The target is an IS200/IS605 family transposase from bacteria.

Target sequence: MQTTSKSLSHAVYNIKLHVVFVTKYRRKTLTPELLDYLHTAFSEILAAWRCTLVEFGGEADHVHLLIDIHPALDISVLINNLKTASARRSRNRFAEHLAPFYWKPMFWHRAYFVGSVGAATLETVRAYVESQGTEEHARKKDKA

Starting nanobody, numbered sequentially along the chain: EVQLVESGGGLVQAGGSLRLSCVASGITLEDLLLAWYRQPPGNERDWVATIYSSHPLYADSVKGRFTVSRDNAKNTLYLQMNSLEPEDTATYYCWDFDHEIWGQGTLVTVSS

Modelled complex:
């Protein structure tokens, strides 16, 4: 299977995606130092895929990425690799920091968000991700 | 200890072929993001190819000539290099993005 991506190298490289990863159980693990490391890690991984990290940001429990992608990529494979490689690197470099948050090697929530530019705002993405955890939290929240 | 060891380099005539190997110890290569880089004499390391799962990517300068592959049973990353050109002369390194380790390198010299 192939596309005509090589023949389209100058015509199609302006495709941007928003990607959001949330920490497992929404633990507040992402210190400024870990966010800086993740910035570097995602940039390196994306470059290996011939993609570019255009924007990176995050808070203590999530990150968002704006990436330029090559149109012939399998997006689900790319995203899986971004998650697995960044998680493993983070666990290796920040093992002592992460130890109190998780009882086994965890880092990112299983679910993630990906959308085209202009299709979602950060707030919309945060609301979606929070609804995954908030649904369980809301079920347990007493009415008192 | 985690190590990556490259082998298979050597002297080859232009138009020839070589297969490089990168054997891992202390880690399992399955499900890792792996790459080949090369450093021509007097230059910086350049990206050659990347593989994740069964999805390879190649630098434009090597597309159609080089093939990256992984044998999980042998815990080995390969680079098959065909139609070699003098510009392919370099020390070749394997790189593991997940553990941030380099191999020690294997020298490939392509003579005309």
């Amino acid at each position: 299977m192939q596309t005509t991506s090589k023949s389209l190298s100058h015509a199609v490289y302006n495709i941007k995606l928003h990607v959001v990863f949330v920490t497992k159980y929404r633990r507040k693990t992402l210190t400024p130092e870990l966010l800086d490391y993740l910035h570097t890690a995602f940039s390196e991984i994306l470059a290996a895929w011939r993609c570019t990290l255009v924007e990176f940001g995050g808070e203590a429990d999530h990150v968002h990425l704006l990436i330029d992608i090559h149109p012939a990529l399998d997006i689900s494979v790319l995203i899986n690799n971004l998650k697995t490689a960044s998680a493993r690197r983070s666990r290796n470099r920040f093992a002592e920091h992460l130890a109190p948050f998780y009882w086994k090697p965890m880092f990112w929530h299983r679910a993630y968000f990906v959308g085209s530019v202009g299709a979602a705002t950060l707030e919309t993405v945060r609301a979606y991700v929070e609804s995954q955890g908030t649904e369980e939290h809301a079920r347990k929240k007493d009415k008192a | 200890e985690v190590q990556l060891v490259e082998s298979g380099g050597g002297l080859v005539q232009a138009g020839g072929s070589l297969r490089l190997s990168c054997v891992a110890s202390g880690i399992t290569l399955e499900d890792l993001l792996l790459a080949w880089y090369r450093q021509p004499p007097g230059n910086e390391r350049d990206w050659v190819a990347t593989i994740y799962s069964s999805h390879p990517l190649y630098a434009d300068s090597v597309k159609g000539r080089f093939t990256v592959s992984r044998d999980n049973a042998k815990n080995t990353l390969y680079l098959q290099m065909n139609s070699l050109e003098p510009e392919d002369t370099a020390t070749y390194y394997c790189w593991d993005f997940d553990h941030e380790i380099w191999g020690q390198g294997t020298l490939v010299t392509v003579s005309s």

All structures and binding changes described here come from computational predictions of each variant's interface, and none was measured.

The first variant, T50R/L57S, changed two residues in the nanobody's CDR2. The binder's T50 only grazed the target's A48, while L57 rested against the target's W49. Versus the starting design, this variant was predicted to be a much stronger binder, and it became the baseline. The new arginine lay along A48 and W49 and hydrogen-bonded to the backbone of A48, whereas S57 made no lasting contact. Arginine's long side chain can cover a nonpolar surface and still offer a hydrogen bond at its tip. That is a plausible source of the gain, although the two substitutions were not tested separately.

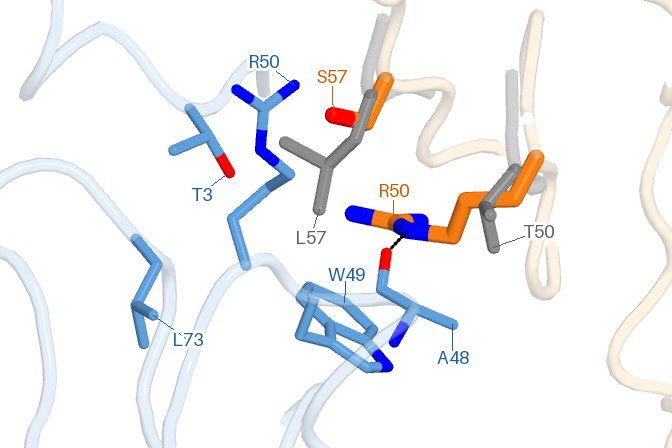
T50R/L57S is shown with the old side chains in gray, the new ones in orange and target residues, including A48, W49 and R50, in blue. Here and below, any dashes link polar atoms that lie close in one sampled model; some don't hold up in repeat predictions, and the text doesn't count them.

F97Y added a hydroxyl to a CDR3 phenylalanine that sat against the target's E44 and A48. For this variant, predicted binding deteriorated sharply. The nanobody could not be placed reliably on the target, so there were no new contacts to inspect. The site may lack the room or the hydrogen-bonding partner that a hydroxyl needs.

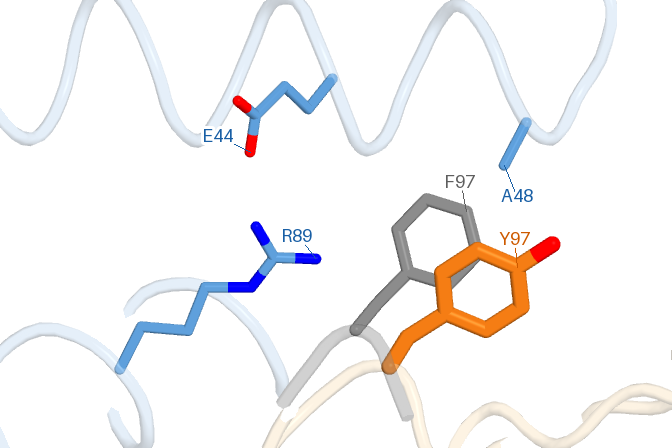
F97Y is shown with the target's E44, A48 and R89.

F97M replaced the same ring, next to the target's E44 and A48, with a flexible hydrophobic chain. The computed affinity declined steeply, and no dependable binding arrangement emerged. Hydrophobicity alone was apparently not enough, which suggests that the flat, rigid shape of phenylalanine mattered.

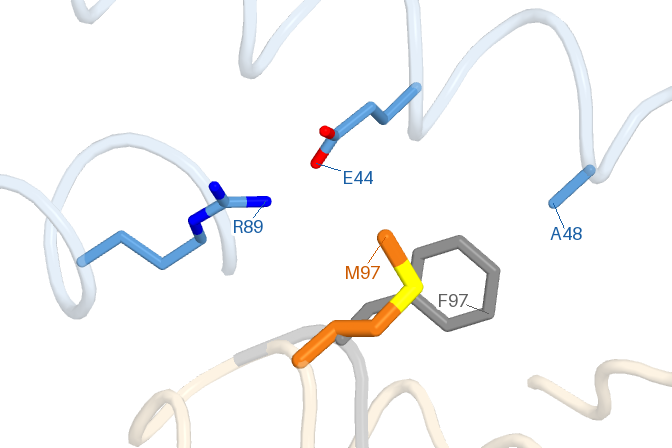
F97M is shown beside the target's E44, A48 and R89.

Y52N/E100I altered two loops at once. In CDR2, Y52 touched the target's W49, V77 and N81 and hydrogen-bonded to N80. In CDR3, E100 formed a hydrogen bond with the target's Y37 and a salt bridge with R89. Versus the baseline, this variant was expected to be a far weaker binder, and its position on the target was uncertain. It gave up both a broad aromatic surface and a charge pair, and either loss could have been responsible.

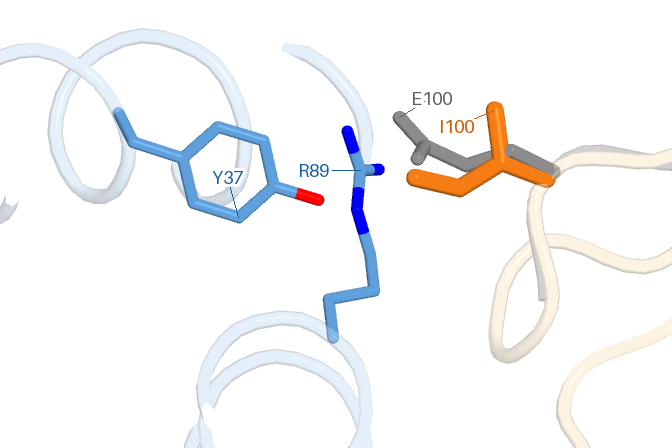
E100I is shown near the target's Y37 and R89, with the variant overlaid on the baseline's pose.

Y52F kept the ring that lay against the target's W49, V77 and N81, removing only the hydroxyl from the residue that hydrogen-bonded to N80. Binding was predicted to deteriorate severely, with no convincing complex formed. Because the chemical change was so small, it points to the hydroxyl as an important anchor, probably through hydrogen bonding.

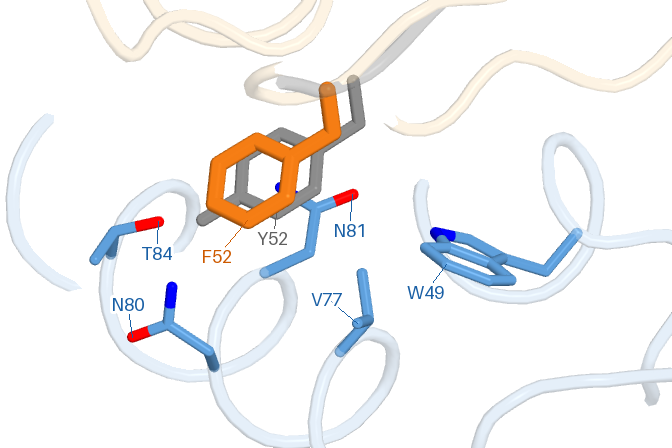
Y52F is shown among the target's W49, V77, N80, N81 and T84.

D98W put a tryptophan in CDR3, where an aspartate had contacted the target's A85 and formed a salt bridge with R88. The modelled affinity fell a long way, and the nanobody had no well-defined placement. The substitution removed a charge and added a great deal of bulk. Crowding against the target's helix is one possible explanation, but this variant alone could not separate the two effects.

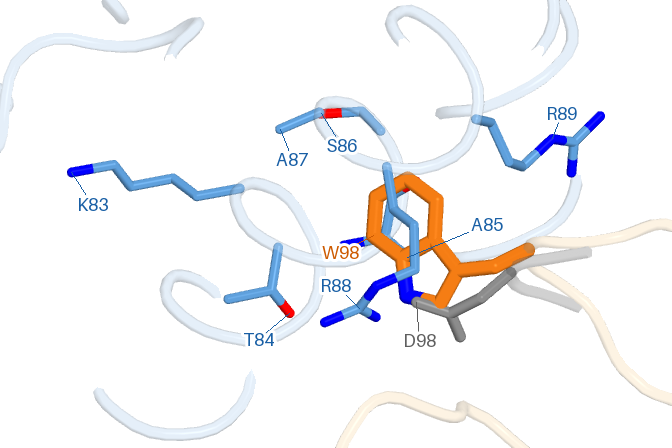
D98W is overlaid on the baseline's pose beside the target's K83 to R89, including A85 and R88.

L32S/E100K shortened a CDR1 leucine that brushed the target's R88 and reversed the charge of the glutamate that engaged Y37 and R89. Against the baseline, this variant was predicted to be much the weaker binder. No trustworthy contacts could be assigned. A lysine facing the target's R89 would be expected to turn attraction into repulsion, though the loss of the leucine may also have contributed.

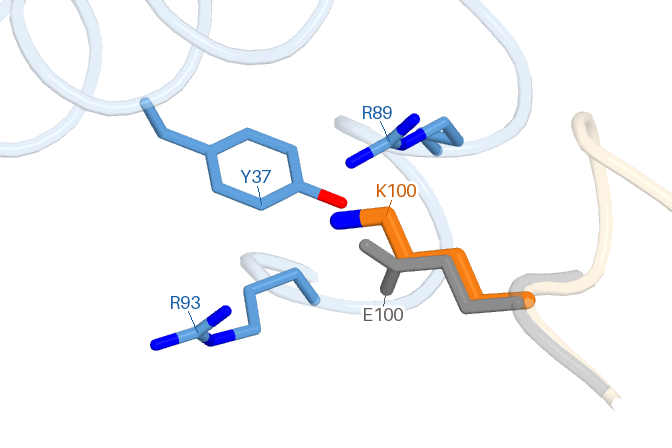
E100K is shown with the target's Y37, R89 and R93, with the variant superimposed on the baseline's pose.

L32Y changed only that CDR1 leucine, with its glancing contact on the target's R88. Predicted binding worsened greatly, leaving the complex unresolved. The leucine's slight contact does not explain so large an effect. Perhaps the bigger ring disturbed the shape of the loop.

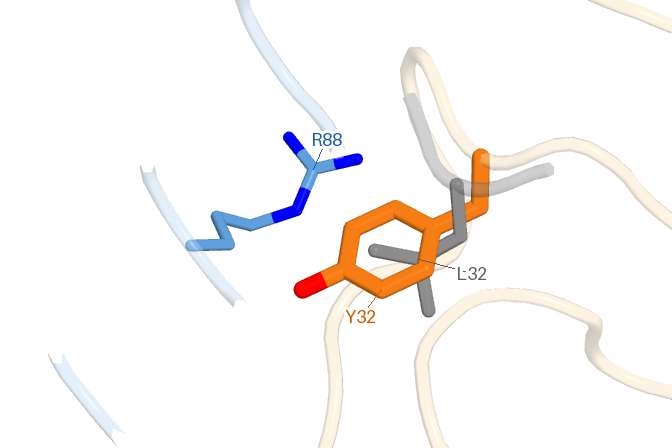
L32Y is shown next to the target's R88.

S57G removed the side chain of a CDR2 serine that had no consistent contact with the target. The computed affinity improved substantially, and the baseline now carried T50R and G57. The glycine made no consistent contact either, so direct interactions do not account for the gain. Glycine allows backbone angles that other residues disfavor, and it may have helped CDR2 settle into a suitable shape.

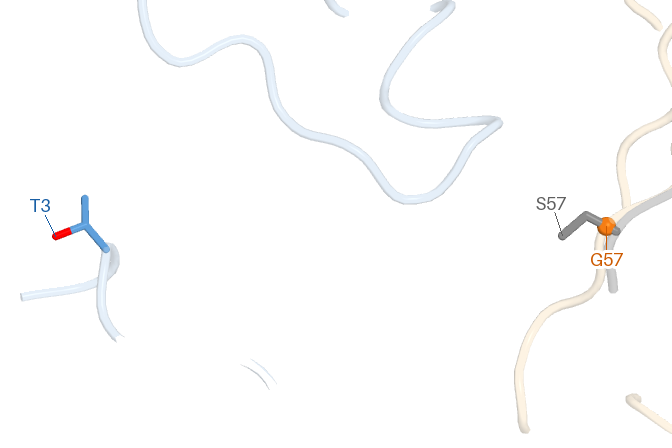
S57G is shown with the target's T3.

H55I placed a branched hydrophobic residue in CDR2, where histidine leaned on the target's V77. Versus the new baseline, this variant was predicted to be the weaker binder. The isoleucine kept the V77 contact and also reached the target's W49, so the contacts offer no clear reason for the setback. Histidine's flat shape or polarity may suit this turn of the loop better.

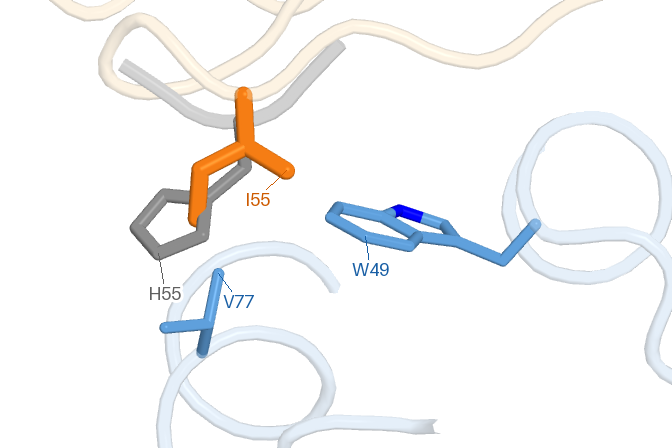
H55I is shown against the target's W49 and V77.

Y52R exchanged the CDR2 tyrosine for a long, positively charged residue. In this baseline, the tyrosine nestled against the target's W49, V77 and N81 and hydrogen-bonded to N80 and T84. Modelled binding deteriorated drastically, and no reliable pose was found. Arginine can donate hydrogen bonds, but it probably could not reproduce the ring's fit, and its charge may have been unwelcome near the target's R88.

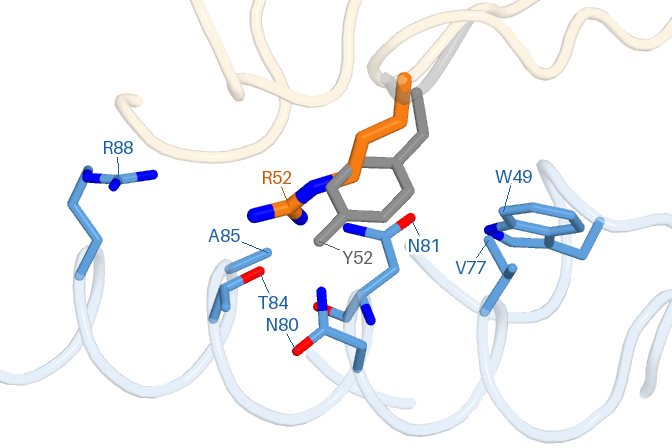
Y52R is overlaid on the baseline's pose among target residues including W49, V77, N80, T84 and R88.

Y52Q put a neutral amide in the same place, where tyrosine spanned the target's W49 and the helix carrying N80 and T84. The predicted affinity dropped sharply, again without a settled complex. With no added charge to blame, the result suggests that a polar group could not do the job without the aromatic ring that positioned it.

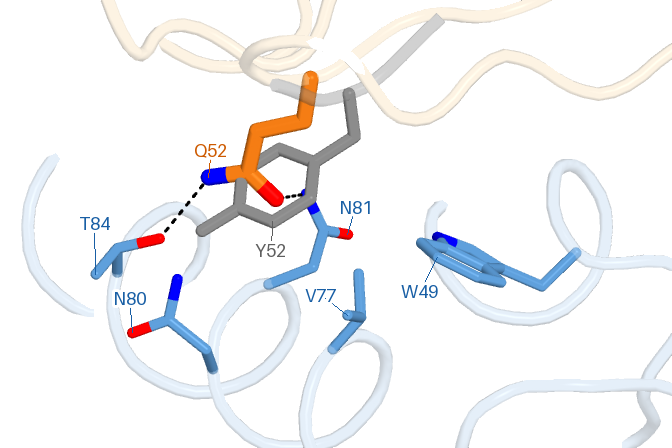
Y52Q is shown with the target's W49, V77, N80, N81 and T84.

Y52T/E100Q replaced that tyrosine with a short hydroxyl-bearing residue and neutralized the glutamate that met the target's Y37 and R89. Compared with the baseline, this variant was expected to bind far more weakly, and its docking was uncertain. Threonine probably could not reach the tyrosine's partners, and glutamine cannot form a salt bridge. How much each substitution cost is unknown.

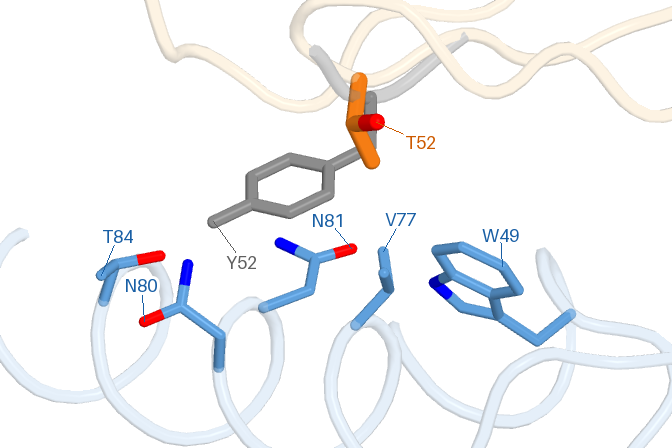
Y52T is shown near the target's W49, V77, N80, N81 and T84, with the variant placed on the baseline's pose.

Y58F took the hydroxyl off another CDR2 tyrosine, one that only skimmed the target's R50. Predicted binding persisted essentially unchanged, and the substitution was not carried forward. F58 made a hydrogen bond to the target's R50 through its backbone, and the binder's H55 picked up a contact with W49. Neither brought a clear benefit, and the hydroxyl at this peripheral position seemed dispensable.

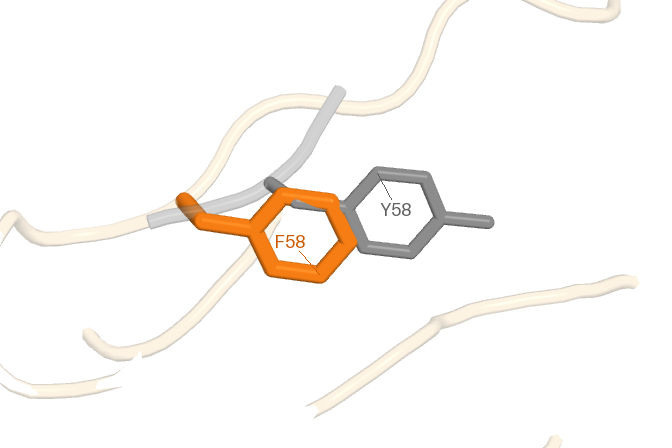
Y58F is shown with no target residue close enough to be drawn.

R50N/F97L made two binder residues smaller. The binder's R50 had covered the target's A48 and W49 while hydrogen-bonding to the A48 backbone. F97 had pressed against E44, I45 and A48, with a backbone hydrogen bond to R89. The computed affinity declined heavily. N50 preserved the hydrogen bond to A48 but lost the packing, while L97 touched E44, I45 and R89 without the backbone bond. Elsewhere, the binder's L33 gained contact with A48, and its D60 lost a salt bridge to the target's R50. Poorer coverage of A48 and W49 is a reasonable explanation, though the loss cannot be pinned on either substitution.

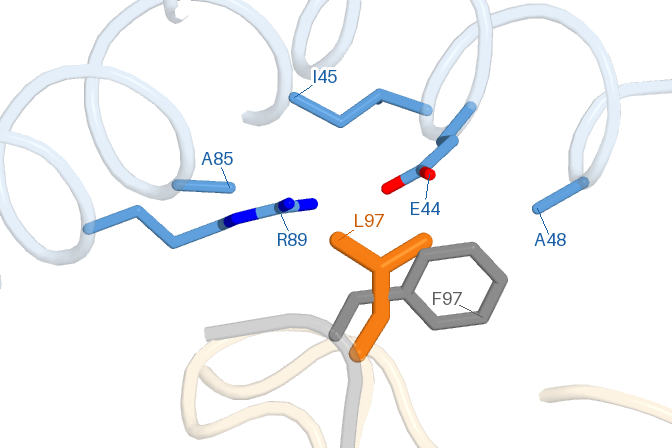
F97L is shown with the target's E44, I45, A48, A85 and R89.

D98L swapped the CDR3 aspartate, which touched the target's A85 and paired with R88, for a medium-sized hydrophobic residue. Versus the baseline, this variant was predicted to be the stronger binder, and it became the new baseline. L98 lay against R88, while the binder's E30 took over as that arginine's salt-bridge partner. The binder's L32 gained a backbone hydrogen bond to N81, L33 traded contact with N81 for A48, and F97 lost its contact with A48. Leucine may suit the nonpolar stem of R88, with CDR1 satisfying the charged tip. In hindsight, D98W probably suffered more from its size than from losing the charge.

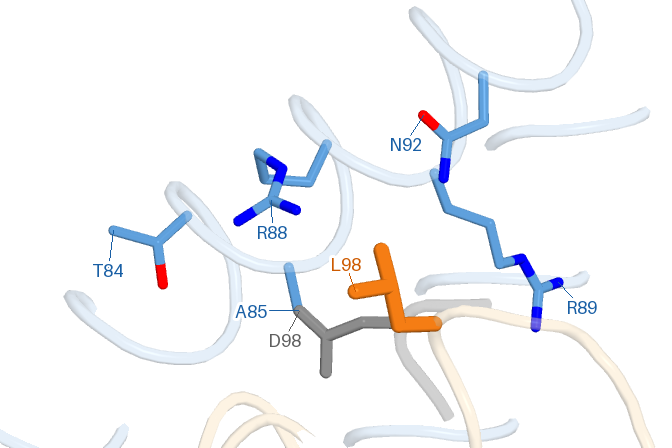
D98L is shown beside the target's T84, A85, R88, R89 and N92.

Y52F/L98F introduced phenylalanine in both CDR2 and CDR3. Y52 had contacted the target's W49, V77, N80 and N81 and hydrogen-bonded to T84, while L98 had rested on R88. Binding was predicted to deteriorate greatly. The nanobody shifted on the target, and neither phenylalanine held a stable contact. This agrees with the earlier result for Y52F alone, although extra bulk at position 98 may have added to the damage.

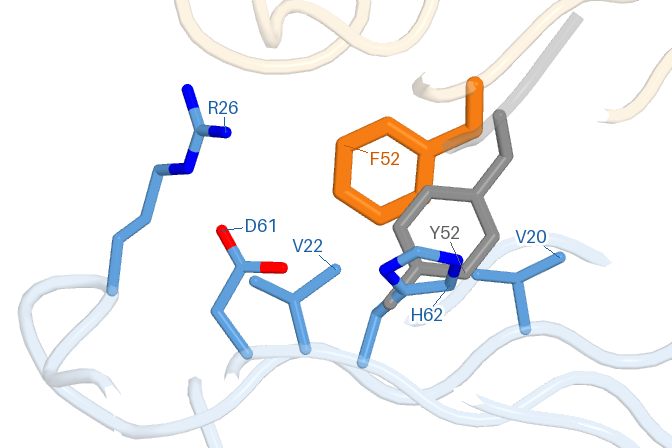
Y52F is shown with the target's V20, V22, R26, D61 and H62, with the baseline binder overlaid on the variant's pose.

H55G removed the CDR2 side chain that touched the target's V77. The modelled affinity declined steeply, and the nanobody could no longer be positioned with confidence. Losing that contact, loosening a loop that already held G57, or both could explain it. Isoleucine had kept the contact and cost less, which fits a need for a side chain here.

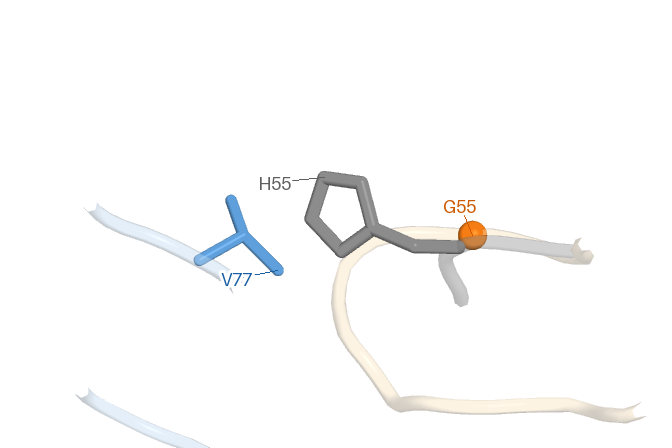
H55G is shown near the target's V77, with the variant superimposed on the baseline's pose.

The best design overall was T50R/L57G/D98L, with position 57 reaching glycine by way of serine. It was predicted to bind far better than the starting nanobody, and its interface was modelled with confidence.

Final sequence: EVQLVESGGGLVQAGGSLRLSCVASGITLEDLLLAWYRQPPGNERDWVARIYSSHPGYADSVKGRFTVSRDNAKNTLYLQMNSLEPEDTATYYCWDFLHEIWGQGTLVTVSS

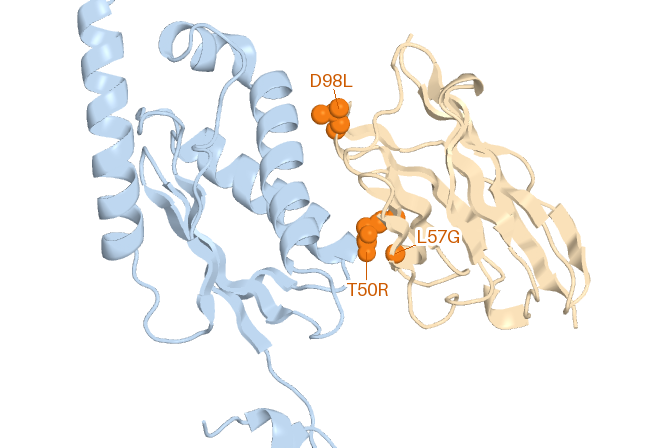
The final complex is shown with the target in pale blue, the binder in pale orange and the side chains that differ from the start as orange spheres.

The predictions favor a binder that covers the nonpolar patches on the target's helices, around I45, A48, W49 and V77, with closely fitting side chains. In CDR2, that means tyrosine at position 52, apparently for both its ring and a hydroxyl that can reach the target's N80 or T84. In CDR3, it means phenylalanine at position 97, lodged among the target's A41, E44, I45, A85 and R89. Every variant that altered either residue fared far worse, even when the difference was a single hydroxyl. Around these anchors, the favored binder has leucine at 33 against I45 and A48, histidine at 55 against V77, and glycine at 57, which may help shape the loop. It also has arginine at 50 across A48 and W49, although that position was only ever changed alongside another.

The target's arginines appear to call for a mix of acidic partners and modest hydrophobic cover. The binder's E100 pairs with R89 and R93 and hydrogen-bonds to Y37, so it is worth keeping, though it too was never changed alone. The binder's E30 pairs with R88, and its D60 with the target's R50, while leucines at 32 and 98 lie against R88. The predictions argue against large aromatic residues at those two positions, against removing the side chain at 55, and probably against a positive charge at 100.